# Changing the loops of an antibody Fv against a tetratricopeptide repeat protein

The starting design was an antibody Fv with no reliably predicted position on its target, a tetratricopeptide repeat protein from Pseudomonadota (possibly just one domain of it). All structures and outcomes here were computed, and none was measured.

Target: MPTENVIQKSAALRGKGKFDDAIELIERSIHNIDPDTKVIAWLEAFRAAKEKGDQALTRKYAELVASEEPDMPSVQDYL

Starting Fv: VH: QVQLVQSGAEVKKPGASVKVSCKASGYSFNDRALHWVRQAPGQGLEWIGKIFIVEDSVHFNQKFEDRATLTVDRSTSTVYMELSSLRSEDTAVYYCAKGRRRERDYWGQGTTVTVSS VL: DIQMTQSPSSLSASVGDRVTITCRTSGNVKRRLAWYQQKPGKAPKLLIYNIDNLSDAVPSRFSGSGSGTDYTLTISSLQPEDFATYYCQHHNYGTSTFGGGTKVEIK

Here is the predicted structure of the unmutated complex.
Amino acid sequence: MPTENVIQKSAALRGKGKFDDAIELIERSIHNIDPDTKVIAWLEAFRAAKEKGDQALTRKYAELVASEEPDMPSVQDYL
Amino acid sequence: QVQLVQSGAEVKKPGASVKVSCKASGYSFNDRALHWVRQAPGQGLEWIGKIFIVEDSVHFNQKFEDRATLTVDRSTSTVYMELSSLRSEDTAVYYCAKGRRRERDYWGQGTTVTVSS
Amino acid sequence: DIQMTQSPSSLSASVGDRVTITCRTSGNVKRRLAWYQQKPGKAPKLLIYNIDNLSDAVPSRFSGSGSGTDYTLTISSLQPEDFATYYCQHHNYGTSTFGGGTKVEIK
């Protein structure tokens, strides 16, 4: 499955307020996402968790983003 | 194959501006930061700033905050660094570099900017 | 911002020597400390990341160590191709800082 397609679909679900669906799509697809692009996928899950207001999930995905790009600005306050 | 190709050498007068381009290929352009570093003749490396392309987030060395601008053209996978109010001290080789994933880095070939009267 | 002080600024050494270059930091780098090698006319090349991890294809004679505010790059047996300038670097989400460099020259 194309990486851009999954990330775009997740963002659309988040824009509709379907945060759990957006996160689930990333989680079930992550094994097939290009290693160089995993940071963008985790960032999308992070955004969905943050907009949902789930602090534990927000931290989980912030840590996953930081594992790929330690310096990603948007996640720093949630580590 | 990851490649960063920079624009050619520039000669400028004090007070002018310079705009250096860095065209990226061989990787997912939006997925990594892109840094700018310069090196004056006989001097060490000096970090200018970086852009996190996915977030449109730009960060500068405080020394350059008032004079430097980073912009991006996503359609051509190109980052531009503009430095204004040039001084002779700005004479340097300017490098772009891809943000590291873990164990390997990639740098552009460098762009020589000469500022002289 | 974290300040990076390298020492020495230059050194002369012979092939086979053990070379040690130090980097003192003004604060906690949270393991975000790297070492670069640069030869004249070339872009820098990453040697060490996260204090002590070798970058891909870097010879095992290079090693990094340190804790607190004191960090070290060691070349266990200097080779002709190691004559270069070495830089430590700290990086975080909002800033990056290089040390002043250490030039390693043939004695």

HC and LC mark the binder's heavy and light chains. Numbering runs sequentially along each chain, without an antibody scheme.

## Step 1: HC R32->H, LC H91->S, LC N92->D

Combining HC R32->H with LC H91->S and LC N92->D put the variant behind the start in the prediction. The changes made CDR-H1 less positive and CDR-L3 more negative, but neither design settled convincingly on the target, so no contacts explained the loss.

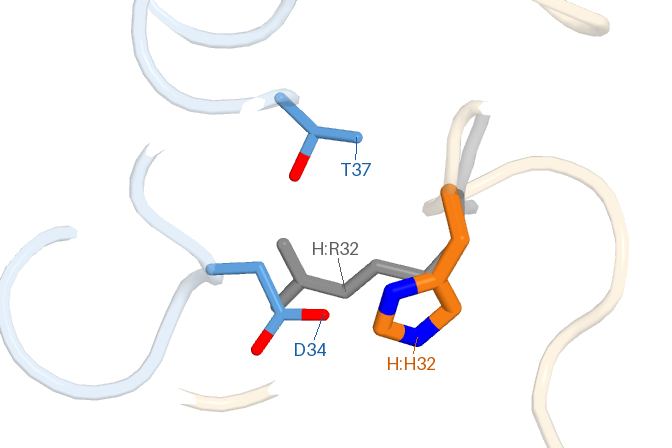
HC R32->H with target D34 and T37, the old binder laid onto the new pose; close-ups show old side chains in gray, new ones in orange and target residues in blue. In every panel, a dashed line is a polar contact in that particular model; the text goes by what most predictions agree on, which may be fewer bonds.

## Step 2: HC F52->Y, HC V54->I, HC R102->D

HC F52->Y, V54->I and R102->D together came out behind the start. Two CDR-H2 side chains grew slightly and a CDR-H3 charge was reversed. With no dependable pose to interpret, the cause stayed open, and the start remained the best design so far.

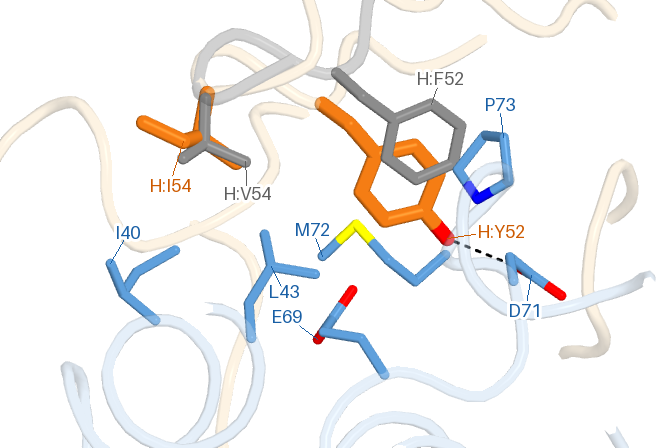
HC F52->Y and V54->I with target I40, L43, E69, D71, M72 and P73.

## Step 3: HC S57->V, LC Y93->P

With HC S57->V and LC Y93->P, the Fv came out ahead in the prediction and became the best design so far. It now had a well-defined pose: HC V57 lay against target P73, and LC P93 against target D71 and Q76. Valine offers a nonpolar surface to a proline ring, while the new proline may have stiffened CDR-L3. Either or both could have supplied the gain.

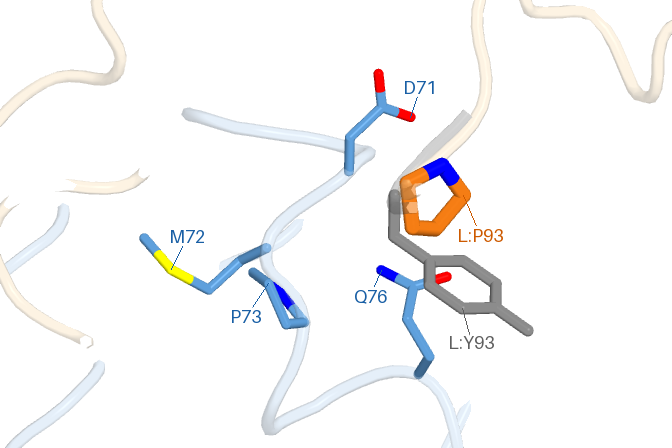
LC Y93->P with target D71, M72, P73 and Q76.

## Step 4: HC F52->L, HC R101->I

The pair HC F52->L and R101->I fell behind the best design so far and was dropped. HC F52 had rested against target E69, D71, M72 and P73, whereas HC R101 only grazed target E68. The variant's placement was uncertain. Leucine may have been a poor substitute for the broad aromatic ring, though that change was not tested alone.

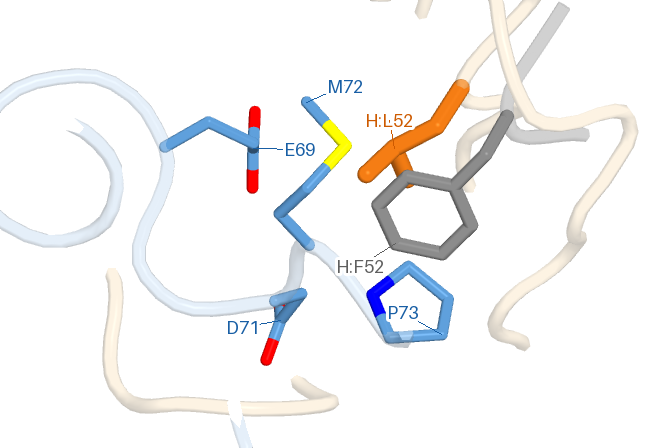
HC F52->L with target E69, D71, M72 and P73.

## Step 5: HC E55->M

On its own, HC E55->M came out behind, so glutamate stayed. It had contacted target M72 and hydrogen-bonded to both the backbone and side chain of target S74. Methionine has similar reach but cannot replace a carboxylate as a hydrogen-bond acceptor, which probably explains why the pose became unreliable.

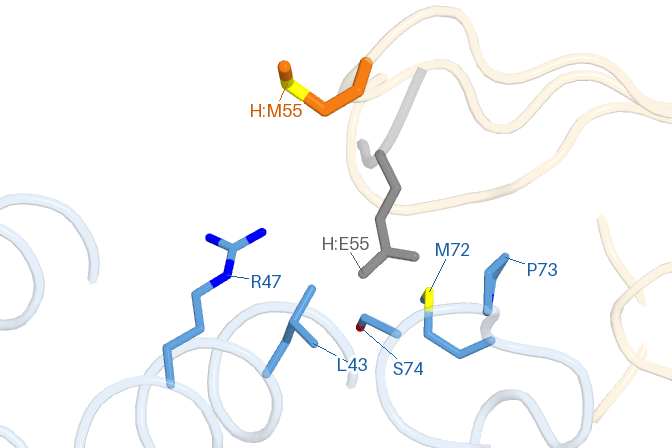
HC E55->M, laid onto the earlier pose, with target L43, R47, M72, P73 and S74.

## Step 6: HC R100->G, HC R101->L

HC R100->G plus R101->L finished about level with the best design so far and was not carried forward. Neither residue at HC 100 had a steady partner. The pose shifted, with HC L101 lying against target P70 where arginine had brushed target E68, and HC R102 leaving target S67. The gain and loss may have cancelled.

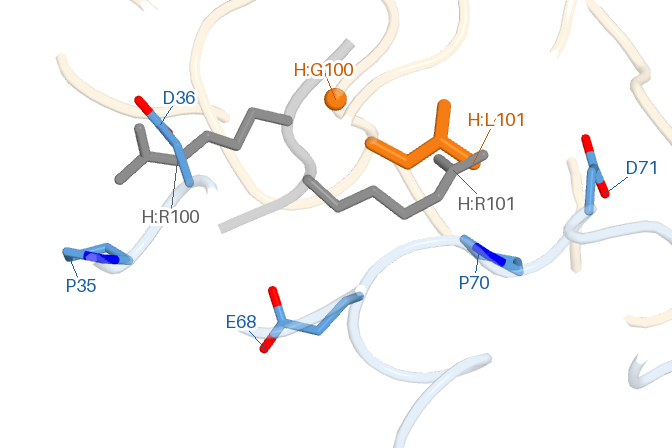
HC R100->G and R101->L with target P35, D36, E68, P70 and D71.

## Step 7: HC R32->Y, HC V54->T

Making HC R32->Y and V54->T left the design far behind in the prediction, without a trustworthy pose. HC R32 had formed a salt bridge and a backbone hydrogen bond with target E68, while HC V54 sat on target I40, L43 and M72. Tyrosine removed the charge and threonine brought a hydroxyl to a hydrophobic patch, so both were plausible causes. Neither was kept.

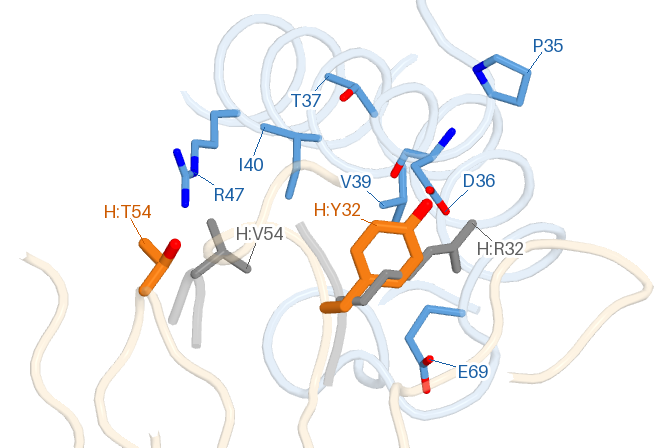
HC R32->Y and V54->T, laid onto the earlier pose, with target P35, D36, T37, V39, I40, R47 and E69.

## Step 8: HC S28->N

The single change HC S28->N came out ahead and was kept. Asparagine only skimmed target T37, as serine had. Elsewhere, HC D31 left target I40, and HC R32 and R102 lost their hydrogen bonds to the backbone of target E68 and S67, respectively. These contacts did not account for the improvement.

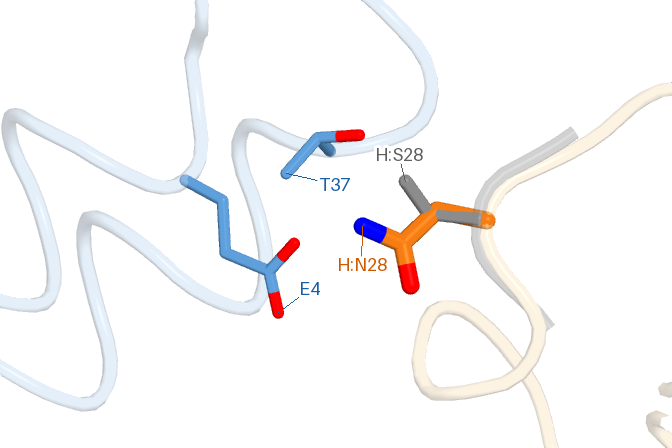
HC S28->N with target E4 and T37.

## Step 9: HC F52->M, HC R101->N, LC P93->L

A variant carrying HC F52->M, HC R101->N and LC P93->L landed far behind and was discarded. It could no longer be placed reliably. The changes removed the aromatic ring on the target's E69 to P73 stretch, an arginine lying against target D36, and the proline beside target D71 and Q76. Trading two rigid rings for flexible side chains may have spoiled the fit.

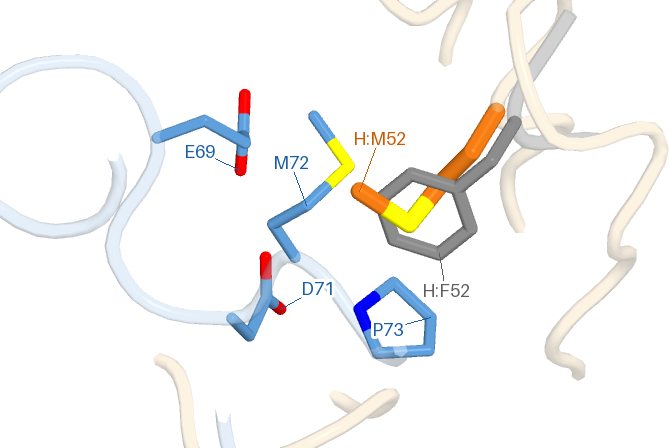
HC F52->M with target E69, D71, M72 and P73.

## Step 10: HC K50->F, HC R101->W

The prediction put HC K50->F with R101->W far behind, leaving the step 8 design in place. HC K50 had formed a salt bridge with target D71, and HC R101 had leaned on target D36; the variant had no clear position. Bulky, neutral aromatics probably suited this acidic surface less well than the positive charges had.

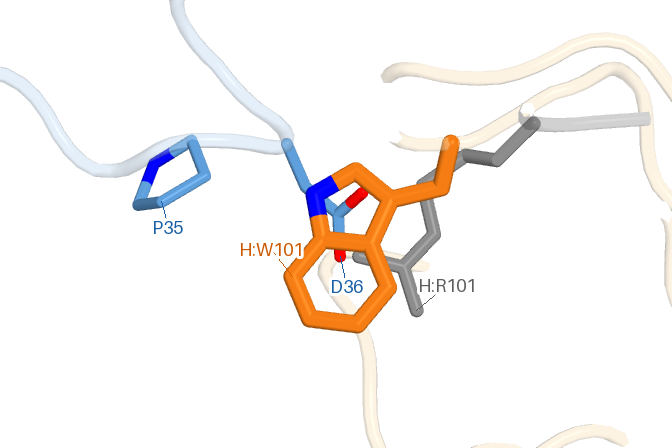
HC R101->W with target P35 and D36.

## Step 11: HC R32->Y, HC R102->I

HC R32->Y, paired with HC R102->I, came out far behind and was dropped. Beforehand, HC R32 made only glancing contact with target D36, V39 and E68, and HC R102 had no steady partner, so direct contacts hardly explained why the pose became uncertain. Weaker long-range attraction to the acidic site was one possibility.

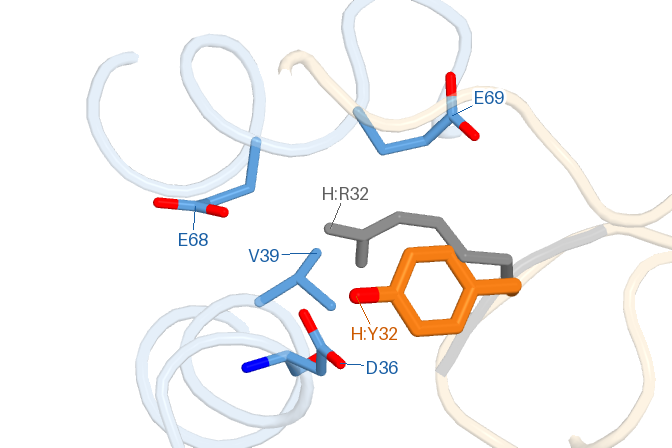
HC R32->Y, laid onto the earlier pose, with target D36, V39, E68 and E69.

## Step 12: HC D31->N, HC V54->I, LC R32->N

Together, HC D31->N, HC V54->I and LC R32->N finished behind and were not retained. HC N31 kept the hydrogen bond to target T37 and lay against target D36 and I40. HC I54 still met target I40 and M72 but lost L43.

LC N32 gave up arginine's salt bridge to target D71 and its hydrogen bond to the target P70 backbone, and LC H91 lost its hydrogen bond to target D71. That thinner polar network was a likely contributor.

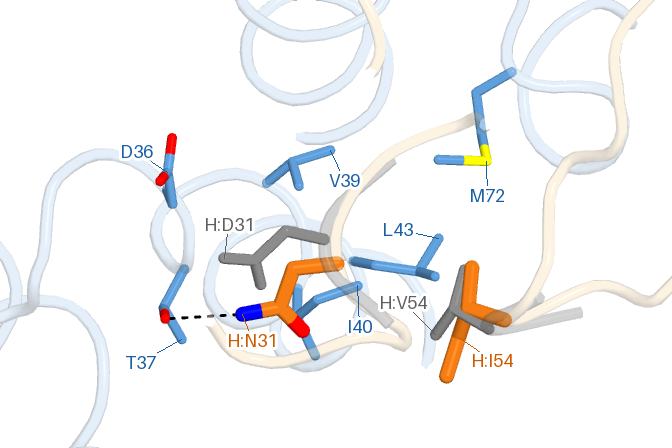
HC D31->N and V54->I with target D36, T37, V39, I40, L43 and M72.

## Step 13: LC N53->S, LC N92->S

LC N53->S and N92->S moved the Fv ahead in the prediction, making it the best design so far. LC 53 had no steady contact before or after, and LC 92 still just brushed target D71. The contacts offered no reason for the gain.

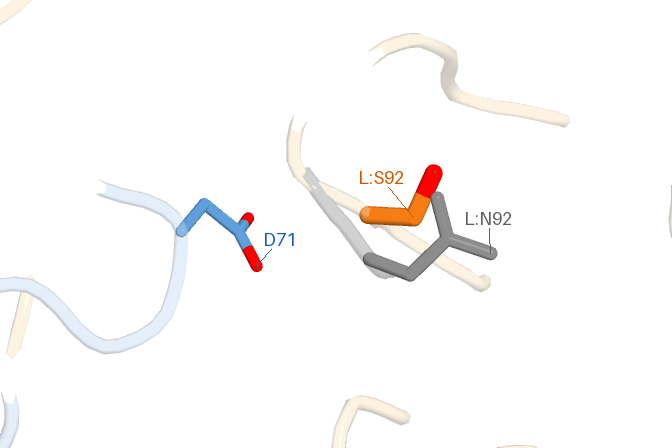
LC N92->S with target D71.

## Step 14: HC D31->S, HC R32->H, LC S96->D

The combination of HC D31->S, HC R32->H and LC S96->D came out ahead, and all three were carried forward. HC 31 traded its hydrogen bond with target T37 for one to the target D36 backbone, and met target I40. HC H32 lay against target D36 and hydrogen-bonded to its side chain, where arginine had reached its backbone. HC N28 also gained hydrogen bonds to target D36 and T37.

Removing a negative charge near target D36 may have let CDR-H1 settle in. LC D96, however, put a like charge beside target D71 where serine had made no steady contact, so it may merely have been tolerated.

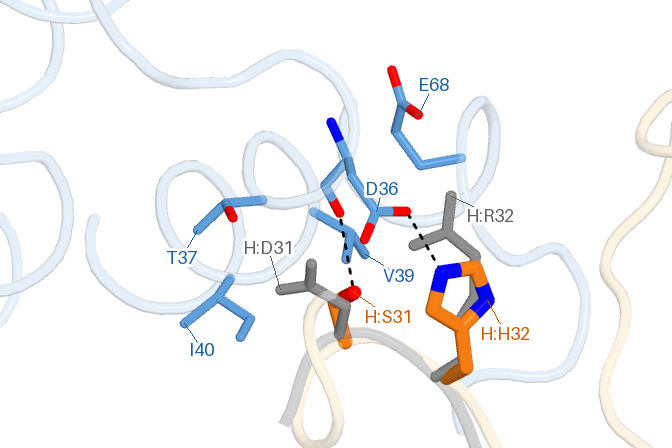
HC D31->S and R32->H with target D36, T37, V39, I40 and E68.

## Step 15: HC R100->L, LC S92->R, LC P93->A

Introducing HC R100->L, LC S92->R and LC P93->A sent the design far behind, and none was kept. Unlike in step 6, HC R100 had by now formed salt bridges with target D36 and E68, a hydrogen bond to the D36 backbone and a contact with E69. Leucine held none of these, probably the main cost.

LC R92 only grazed target D71, as serine had, and LC A93 exchanged proline's packing for a backbone hydrogen bond to that aspartate. HC K50 regained its salt bridge to target D71, but HC S31 left target I40, LC R32 lost a hydrogen bond to target Q76, and LC H91 no longer pressed against target D71.

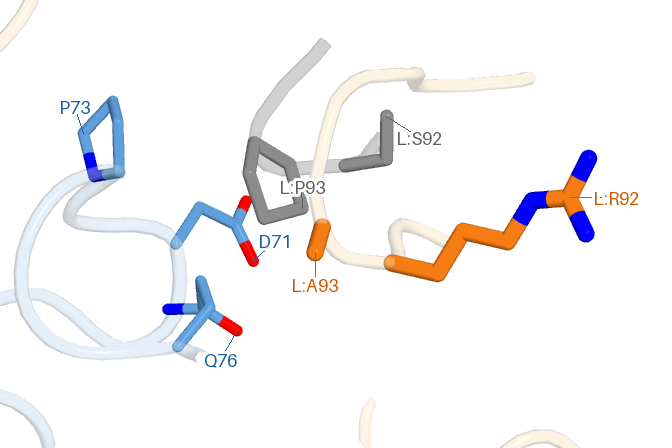
LC P93->A and S92->R with target D71, P73 and Q76.

## Step 16: HC Y27->H

HC Y27->H left the prediction essentially unchanged and was not adopted. Both rings made only marginal contact with target D36. HC N30 picked up a contact with target I40, and HC H32 a hydrogen bond to target E69, without any clear benefit.

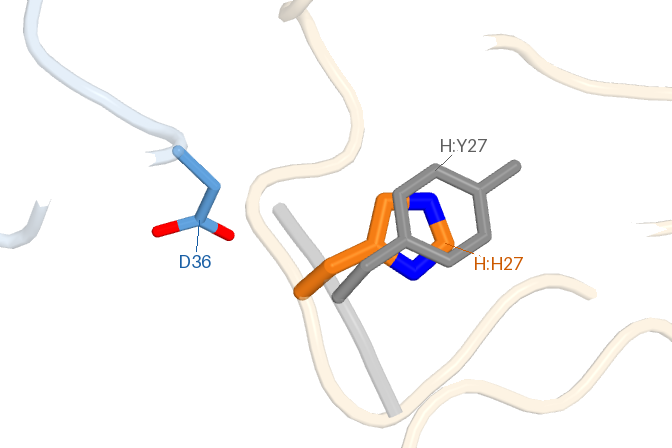
HC Y27->H with target D36.

## The final design

The best design overall came from step 14. It carried HC S28->N, D31->S, R32->H and S57->V, plus LC N53->S, N92->S, Y93->P and S96->D. It came out far ahead of the start, with a confidently predicted interface.

Final Fv: VH: QVQLVQSGAEVKKPGASVKVSCKASGYNFNSHALHWVRQAPGQGLEWIGKIFIVEDVVHFNQKFEDRATLTVDRSTSTVYMELSSLRSEDTAVYYCAKGRRRERDYWGQGTTVTVSS VL: DIQMTQSPSSLSASVGDRVTITCRTSGNVKRRLAWYQQKPGKAPKLLIYNIDSLSDAVPSRFSGSGSGTDYTLTISSLQPEDFATYYCQHHSPGTDTFGGGTKVEIK

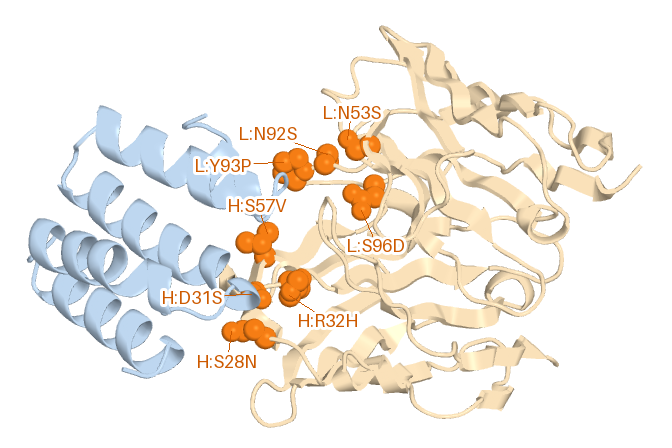
The whole final complex, with the target in pale blue, the binder in pale orange and side chains that differ from the start as orange spheres.

## What this target wants from a binder

The predictions favored a nonpolar core with polar partners for the surrounding acidic residues. The core was phenylalanine at HC 52, across the target's E69 to P73 stretch, and valine at HC 54, on target I40, L43 and M72. Beside it, HC E55 accepted hydrogen bonds from target S74.

Target D36 and T37 were best served by neutral hydrogen-bonding residues (HC N28, S31 and H32), with a long, positive side chain, HC R100, bridging target D36 and E68. Around target D71, the predictions favored a positive charge from LC R32, a hydrogen bond from LC H91 and the compact ring of LC P93.

They argued against replacing HC F52 or V54, even conservatively, against removing the HC E55 carboxylate, and against swapping salt-bridging arginines or lysines for hydrophobic residues. Only the HC E55 warning rested on an isolated change; the others were inferred from combinations.